Designing a minibinder for an SsgA family regulator

A glutamate sits midway along one helix of the target, an acidic side chain among arginines and exposed hydrophobic residues. The target is an SsgA family sporulation and cell division regulator from Thermobifida, possibly a single domain of it. Every structure and outcome here is a computer prediction, and none is a laboratory measurement.

Target sequence: MSGNPVPAAALVAAVPVLAPVGRTERGRVSSATVPPGRALPDKVVVDFGWRSADAHLDLEITVRCWEAEAPPQERWLRAFCTERDIMQRCTVGAADWAAPAPAPDAAWSTRSLTVDGTARPFTVLTTGHSWVAAAVLDADWVVRLFAPAEPTGLTALRRVTDPDDLRPLLGRG

Starting binder: SDLDKKLDISIFDYDDQIIIRIKYDANLGDDPDEIEKKIIEIISEAIKEFAKELKKNPDLEVKIVKKDVDDIVIWIISIKPKQ

Predicted complex (target, then binder):
């Protein structure tokens, strides 16, 4: 656990934090990682509410620093989908949250989302209970999206430049 | 080697628990015992910090899941007060 909270102003200055376009709620920072020996985060996780038809979804957006030479690999995206399925079941208190997942019913696709006005190809992995998407933003950053179902109506992401758009991770240490 | 850079560590702060997610490539060549030792250190530190924030020494429930997806190893740890 990090020792000191990271103010929202420091997060948006250090990480290209993204938010879905079409929402006015403040994003909740659920995780920020500061590497050992560093002062600034290289990974930020923000949760947003998203209304998708009749469902309210928790849309998680992760931006992280990564090595510039490697795009997101299929096996890392499958692992990310699996970990999010387990975490989702854990957070709702499912009695068997740790049980092995059934064989994946996975469908791969590509979906274009606009990021800060620029169309970018996202690799999408859909299962019976997860929607996961990832893209390279630039030489240093990758974005990953997670929701328990397809967030219909999501077409664009924007960079967060106003720290008041975020609820920072406070009071934890 | 610099094991801290090889582990993808995230700590999630929820109302009723902390979840630690640790992910790594099994093919990194590091000794699995050294990786596990480091993971135990991370869990221990998180338990200490969580208990401190509660301003009590409550009994904590810790659940740990380890899962392999291809060559990616995933650990998910839930830490919360006992009921």

That glutamate is the target's E83. The 83-residue binder lays a four-stranded sheet across this helix and runs its first strand beside the target's K43. Each trial makes two swaps in the best design so far, initially the starting binder, so neither swap is tested alone.

Problem: Should R to K at position 21 and I to Y at position 74 weaken predicted binding?

Solution: Yes, greatly, so neither is kept. The binder's R21, in strand 2, forms a salt bridge with target E83, while its I74, in strand 4, rests on target A79, T82 and E83. The variant has no reliable placement, so its contacts are unknown. Tyrosine may be too bulky against the helix.

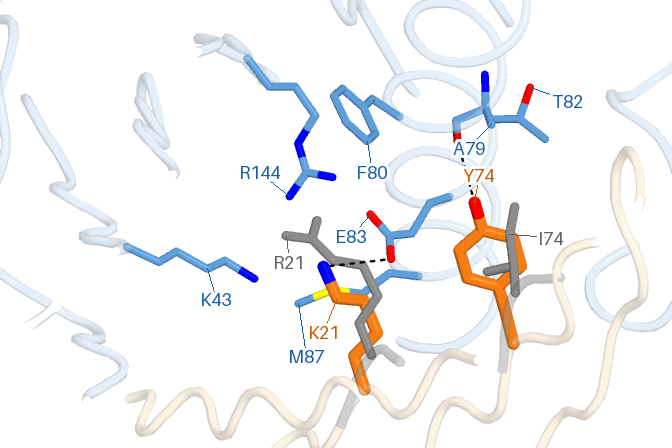
R to K at position 21 and I to Y at position 74 near target A79, T82, E83 and M87, with old side chains gray, new ones orange and target residues blue. The close-ups each come from a single predicted structure, whose polar contacts are dashed; only those that persist from model to model count as bonds in the text.

Problem: If I introduce I to L at position 19 and S to Y at position 78, does predicted binding go down?

Solution: Yes, it drops, and both are discarded. In strand 2, leucine keeps target M87 but loses C90. In strand 4, serine lies against target W97, whereas tyrosine meets C90 instead, perhaps lacking room beside the tryptophan.

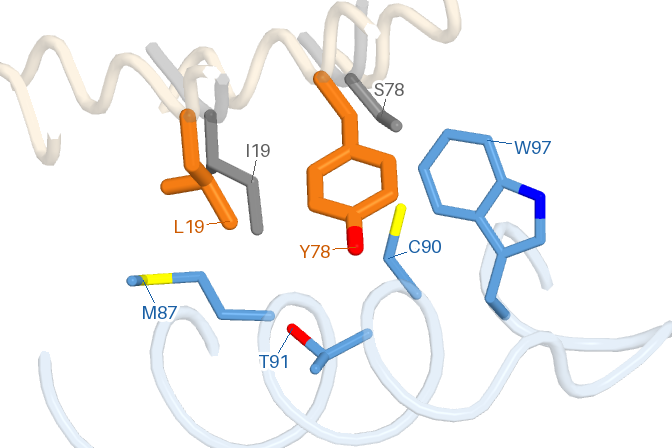
I to L at position 19 and S to Y at position 78, with target M87, C90 and W97.

Problem: Do I to L at position 11 and I to V at position 18 improve predicted binding?

Solution: No, it is about the same, and the starting binder stays. In strand 1, L11 still touches target M1 but loses a backbone hydrogen bond to S31. In strand 2, the shorter V18 gives up target R172. These contacts seem to matter little.

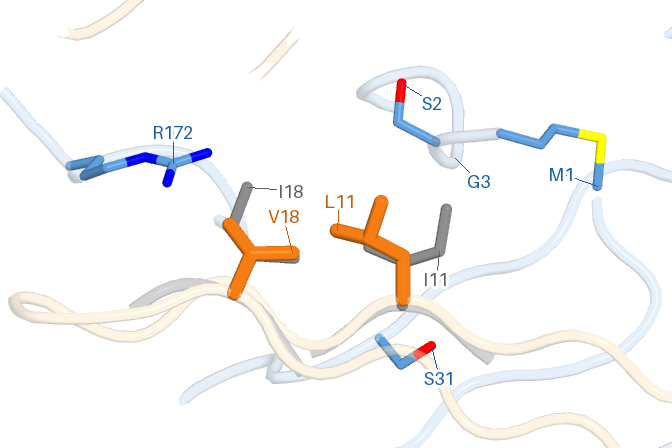
I to L at position 11 and I to V at position 18, with target M1, S31 and R172.

Problem: Were the binder to carry R to F at position 21 and K to E at position 56, how would it fare?

Solution: Far better, in the prediction, and both swaps enter the best design so far. Arginine pairs with target E83 but also brings positive charge close to target K43 and R84. Phenylalanine removes that repulsion, keeps touching E83 and M87, and adds I86. This hydrophobic fit probably outweighs the lost salt bridge. Position 56, in a loop, has no lasting target contact either way.

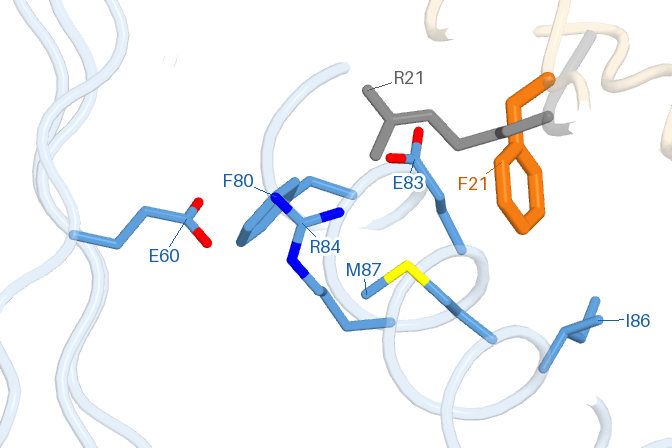
R to F at position 21, with target E83, R84, I86 and M87.

Problem: Should D to Y at position 8 and K to Y at position 67 lower predicted affinity?

Solution: Yes, it falls, and neither is kept. The binder's D8, in strand 1, forms salt bridges with target K43 and R64. Tyrosine cannot, and lies against target E69, A70, P71 and W76. In strand 3, Y67 keeps target I86 and gains P100 but loses a hydrogen bond to the A98 backbone. The lost charge pairing is a plausible cause.

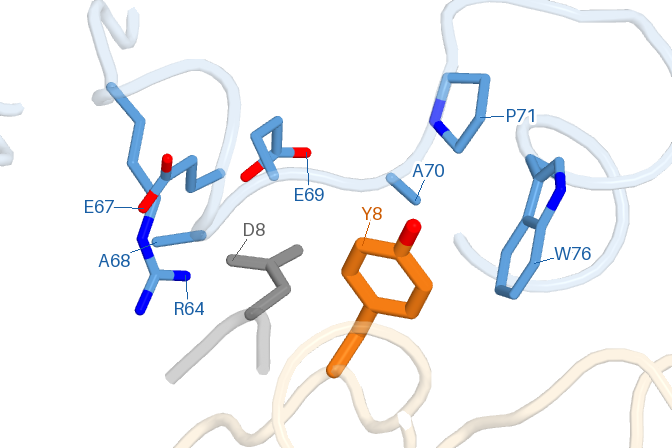
D to Y at position 8, with target R64, E69, A70, P71 and W76.

Problem: With D to K at position 8 and I to K at position 11, does predicted binding go down?

Solution: Yes, it drops, so both are set aside. K8 finds a salt bridge with target E67, which apparently cannot replace those with K43 and R64. K11 only grazes target M1, where isoleucine offers a hydrophobic surface.

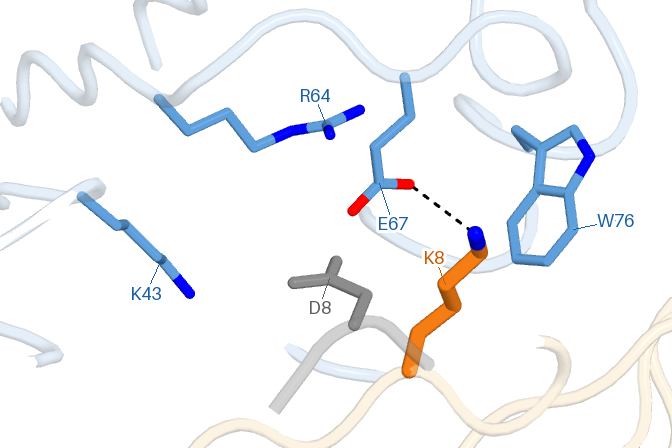
D to K at position 8, with target K43, R64, E67 and W76.

Problem: Are K to S at position 5 and K to Q at position 67 a predicted improvement?

Solution: No, they are neither better nor worse, and are not kept. The binder's loop residue 5 loses a faint touch on target E67. Q67 trades target I86 and A98 for P100, suggesting that lysine's contacts there are replaceable.

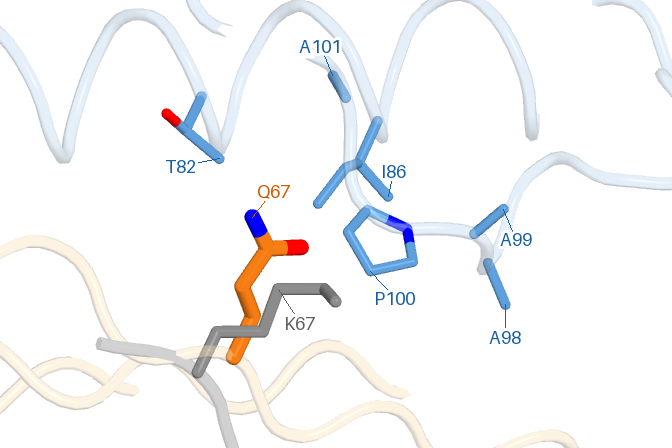
K to Q at position 67, with target I86, A98 and P100.

Problem: How would a binder with D to N at position 2 and S to A at position 78 fare?

Solution: Likely on par with the best design so far, which stays. Neutral N2, in the opening loop, loses a salt bridge to target R38 at little apparent cost. Alanine sits against target W97 as serine does, so a small side chain seems sufficient.

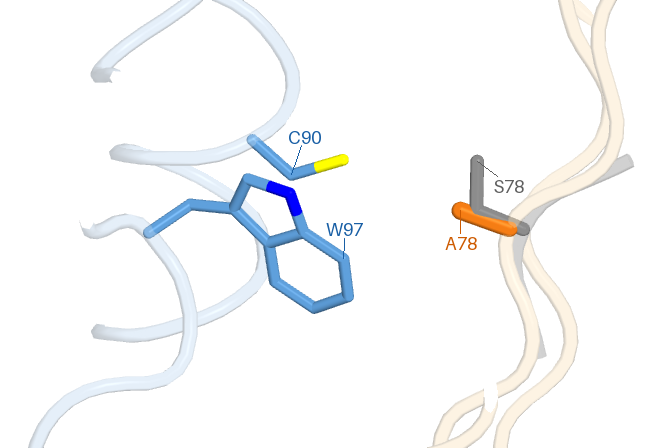
S to A at position 78, with target C90 and W97.

Problem: Should K to R at position 23 and V to Y at position 69 make predicted binding worse?

Solution: Yes, far worse, and both are dropped. The binder's K23, in strand 2, lies on target W76 and pairs with E83. Its V69, in strand 3, fits against target R78, A79 and T82. Both replacements are larger and may crowd the helix, but no dependable bound structure emerges to check this.

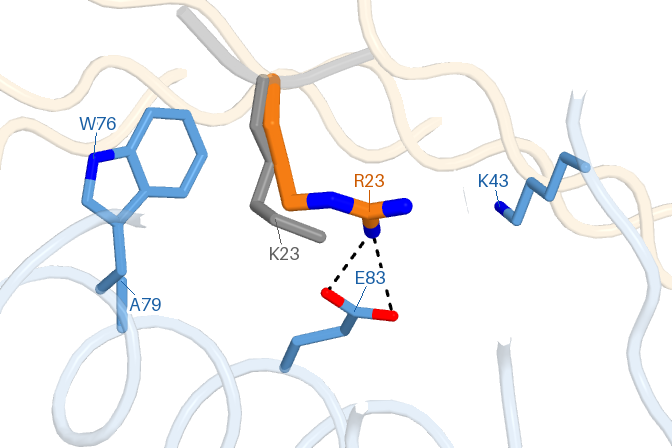
K to R at position 23, with target K43, W76, A79 and E83.

Problem: If I introduce F to Y at position 12 and E to A at position 53, does predicted binding go down?

Solution: No, it goes up, and both swaps join the best design so far. In strand 1, phenylalanine touches target S31 and M87. Tyrosine keeps M87 and hydrogen bonds to E83, as the binder's S10 now does too. The binder's D8 also gains a salt bridge with target R144. These additions may outweigh the salt bridge to target R172 that A53, in the binder's helix, gives up.

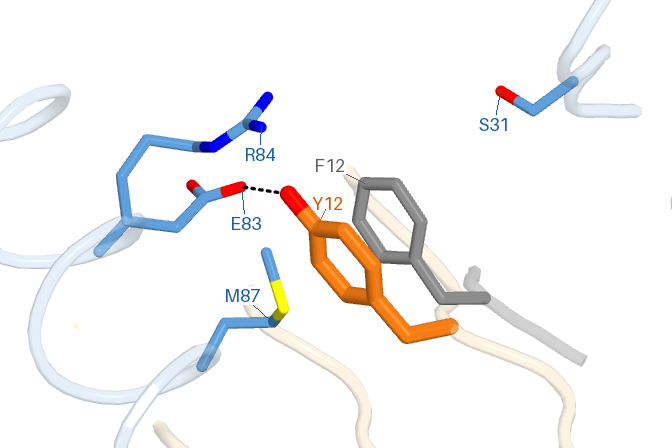
F to Y at position 12, with target S31, E83 and M87.

Problem: Do I to V at position 42 and I to D at position 72 improve predicted binding?

Solution: No, they bring a large regression and are discarded. The binder's I42, in its helix, touches target P36, and its I72, in strand 4, nestles among target R75, W76 and A79. The variant cannot be placed with confidence. Burying a charge at position 72 could be costly, even near an arginine.

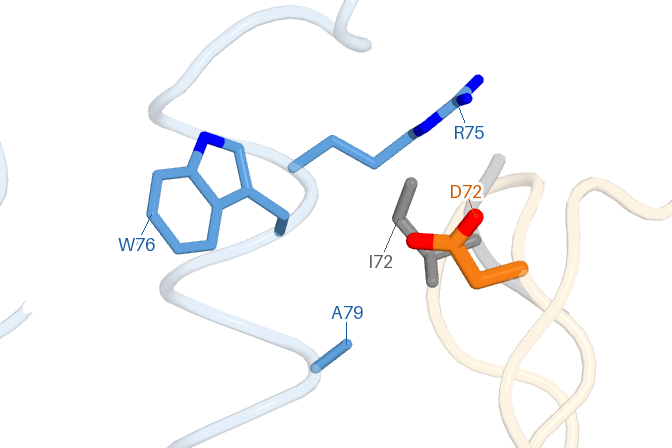
I to D at position 72, with target R75, W76 and A79.

Problem: Were the binder to carry S to M at position 10 and D to Y at position 71, how would it fare?

Solution: Likely far worse, so neither is kept. In strand 1, serine hydrogen bonds to target K43 and E83, while methionine merely leans on K43. In a loop, Y71 loses aspartate's salt bridge with target R75. Both swaps remove polar partners from charged target residues, which may explain the fall.

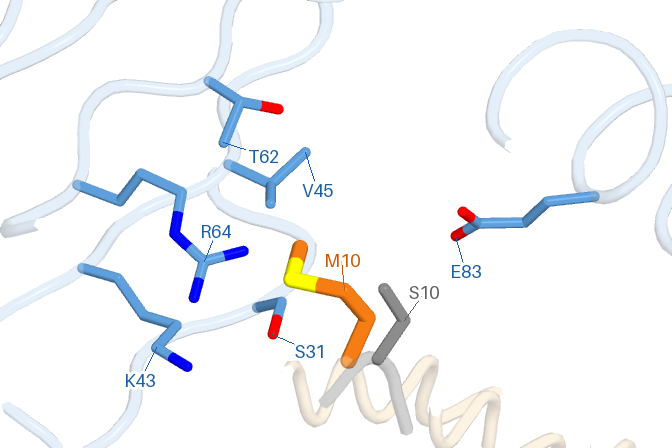
S to M at position 10, with target K43, R64 and E83.

Problem: Should I to L at position 19 and D to S at position 70 weaken predicted binding?

Solution: No, it stays about the same, and the best design so far stands. This time leucine holds target C90 and adds M87. Loop residue S70 loses a salt bridge with target R78 and only brushes R75. Leucine's tolerance here suggests that tyrosine at position 78 was the earlier trouble, although the surrounding design has changed.

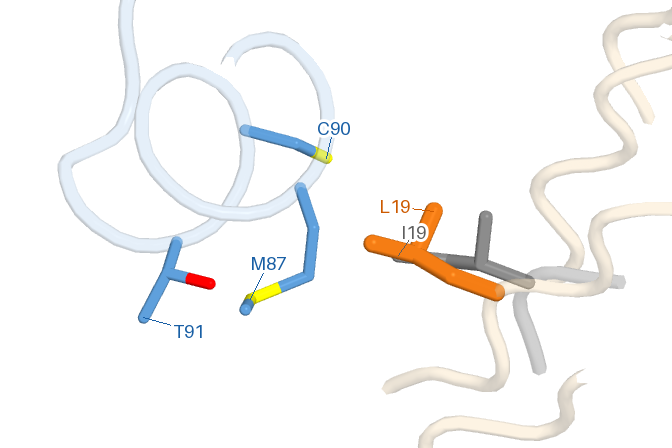
I to L at position 19, with target M87, C90 and T91.

Problem: With L to Y at position 7 and F to H at position 21, does predicted binding go down?

Solution: Yes, sharply, and both are dropped. Loop residue Y7 gains a backbone hydrogen bond to target R64. H21 hydrogen bonds to target E83 but loses I86, and the binder's S10 and Y12 lose their own bonds to E83. The smaller, polar ring may cover the hydrophobic patch poorly and compete for the glutamate.

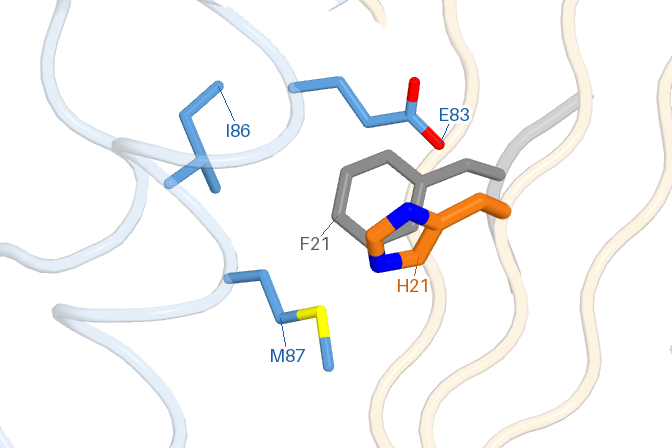
F to H at position 21, with target E83, I86 and M87.

Problem: Are D to S at position 8 and E to M at position 49 a predicted improvement?

Solution: No, a regression, so neither is kept. S8 exchanges salt bridges with target K43, R64 and R144 for hydrogen bonds to K43 and E67, probably a poor trade in so positive a spot. In the binder's helix, M49 touches target M1 but loses glutamate's hydrogen bond to its backbone.

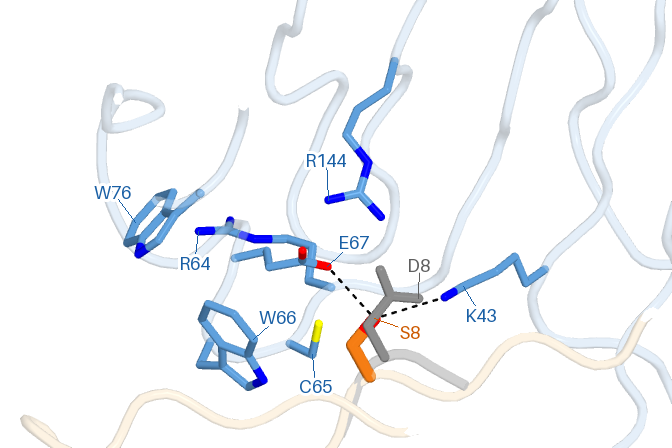
D to S at position 8, with target K43, R64, E67 and R144.

Problem: How would a binder with S to M at position 1 and F to R at position 21 fare?

Solution: Likely far worse, and both are set aside. The binder's first residue loses only a faint contact with target E67. R21 regains the salt bridge with target E83, but loses I86 and sits near positive K43 and R64. This supports the inference that phenylalanine drives the earlier gain.

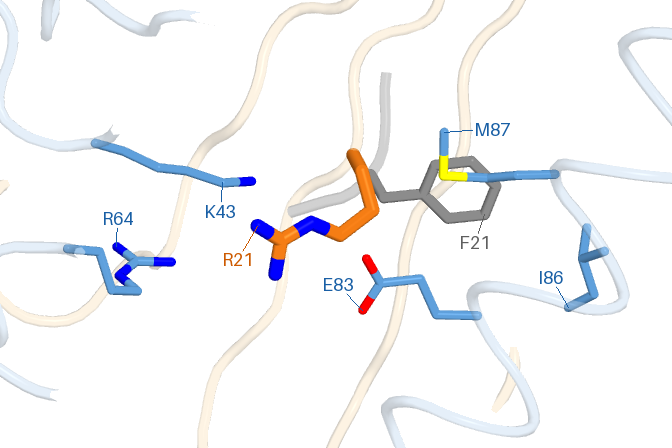
F to R at position 21, with target K43, R64, E83, I86 and M87.

Problem: Should I to V at position 19 and K to L at position 38 lower predicted affinity?

Solution: Yes, it falls, and neither is kept. The shorter V19 scarcely reaches target C90, which isoleucine contacts fully. Position 38, in the binder's helix, only skims target P36 either way. Lost reach is a plausible cause, though the binder's D8 also loses its salt bridge with target R144.

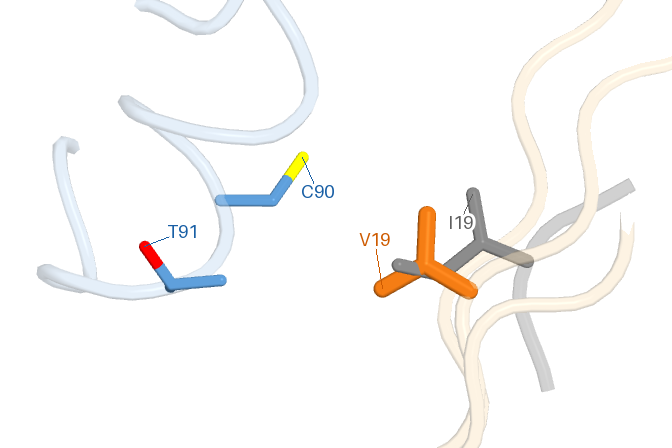
I to V at position 19, with target C90 and T91.

Problem: If I introduce F to W at position 21 and I to M at position 74, does predicted binding go down?

Solution: Yes, steeply, so both are discarded. W21 touches the same target residues as phenylalanine, E83, I86 and M87, while M74 keeps T82 but loses A79. The binder's D2 and D4 also lose their salt bridges with target R38. A larger ring might shift the sheet, but the contacts do not clearly explain so large a fall.

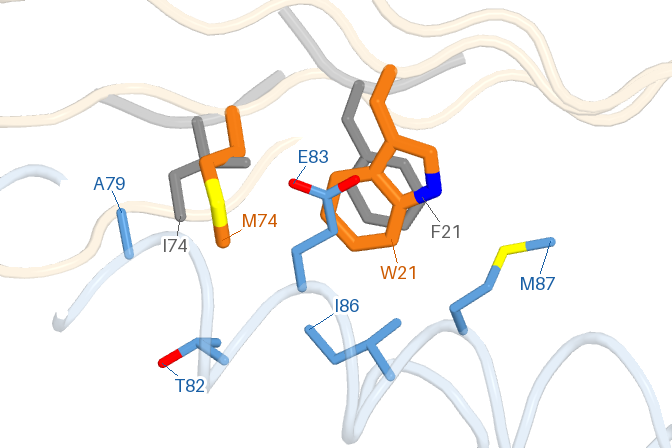
F to W at position 21 and I to M at position 74, with target A79, T82, E83, I86 and M87.

The best design overall carries Y12, F21, A53 and E56. It has a confidently modelled interface and is predicted to bind far better than the starting binder.

Final binder: SDLDKKLDISIYDYDDQIIIFIKYDANLGDDPDEIEKKIIEIISEAIKEFAKALKENPDLEVKIVKKDVDDIVIWIISIKPKQ

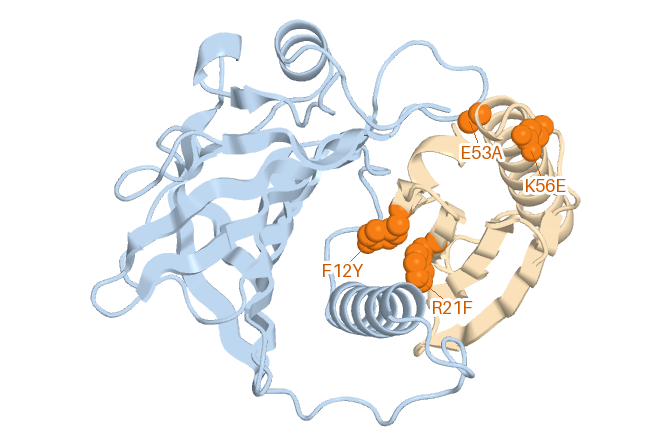
The final complex, with the target pale blue, the binder pale orange and side chains that differ from the start as orange spheres.

The predictions favor a binder that covers the target's helix with snug hydrophobic side chains: phenylalanine at position 21 over target I86 and M87, isoleucine or leucine at 19 against C90, and V69, I72 and I74 around target A79. Beside target W97, they favor serine or alanine at position 78. For the target's charged residues, they favor aspartate at 8 facing K43, R64 and R144, aspartate at 71 facing R75, and S10, Y12 and K23 around E83.

With the caution that every swap had a partner, the predictions argue against removing the negative charge at position 8, placing a charged, polar or larger residue at 21, shortening 19, introducing a charge at 72, or adding bulk at 10, 23, 69, 74 or 78.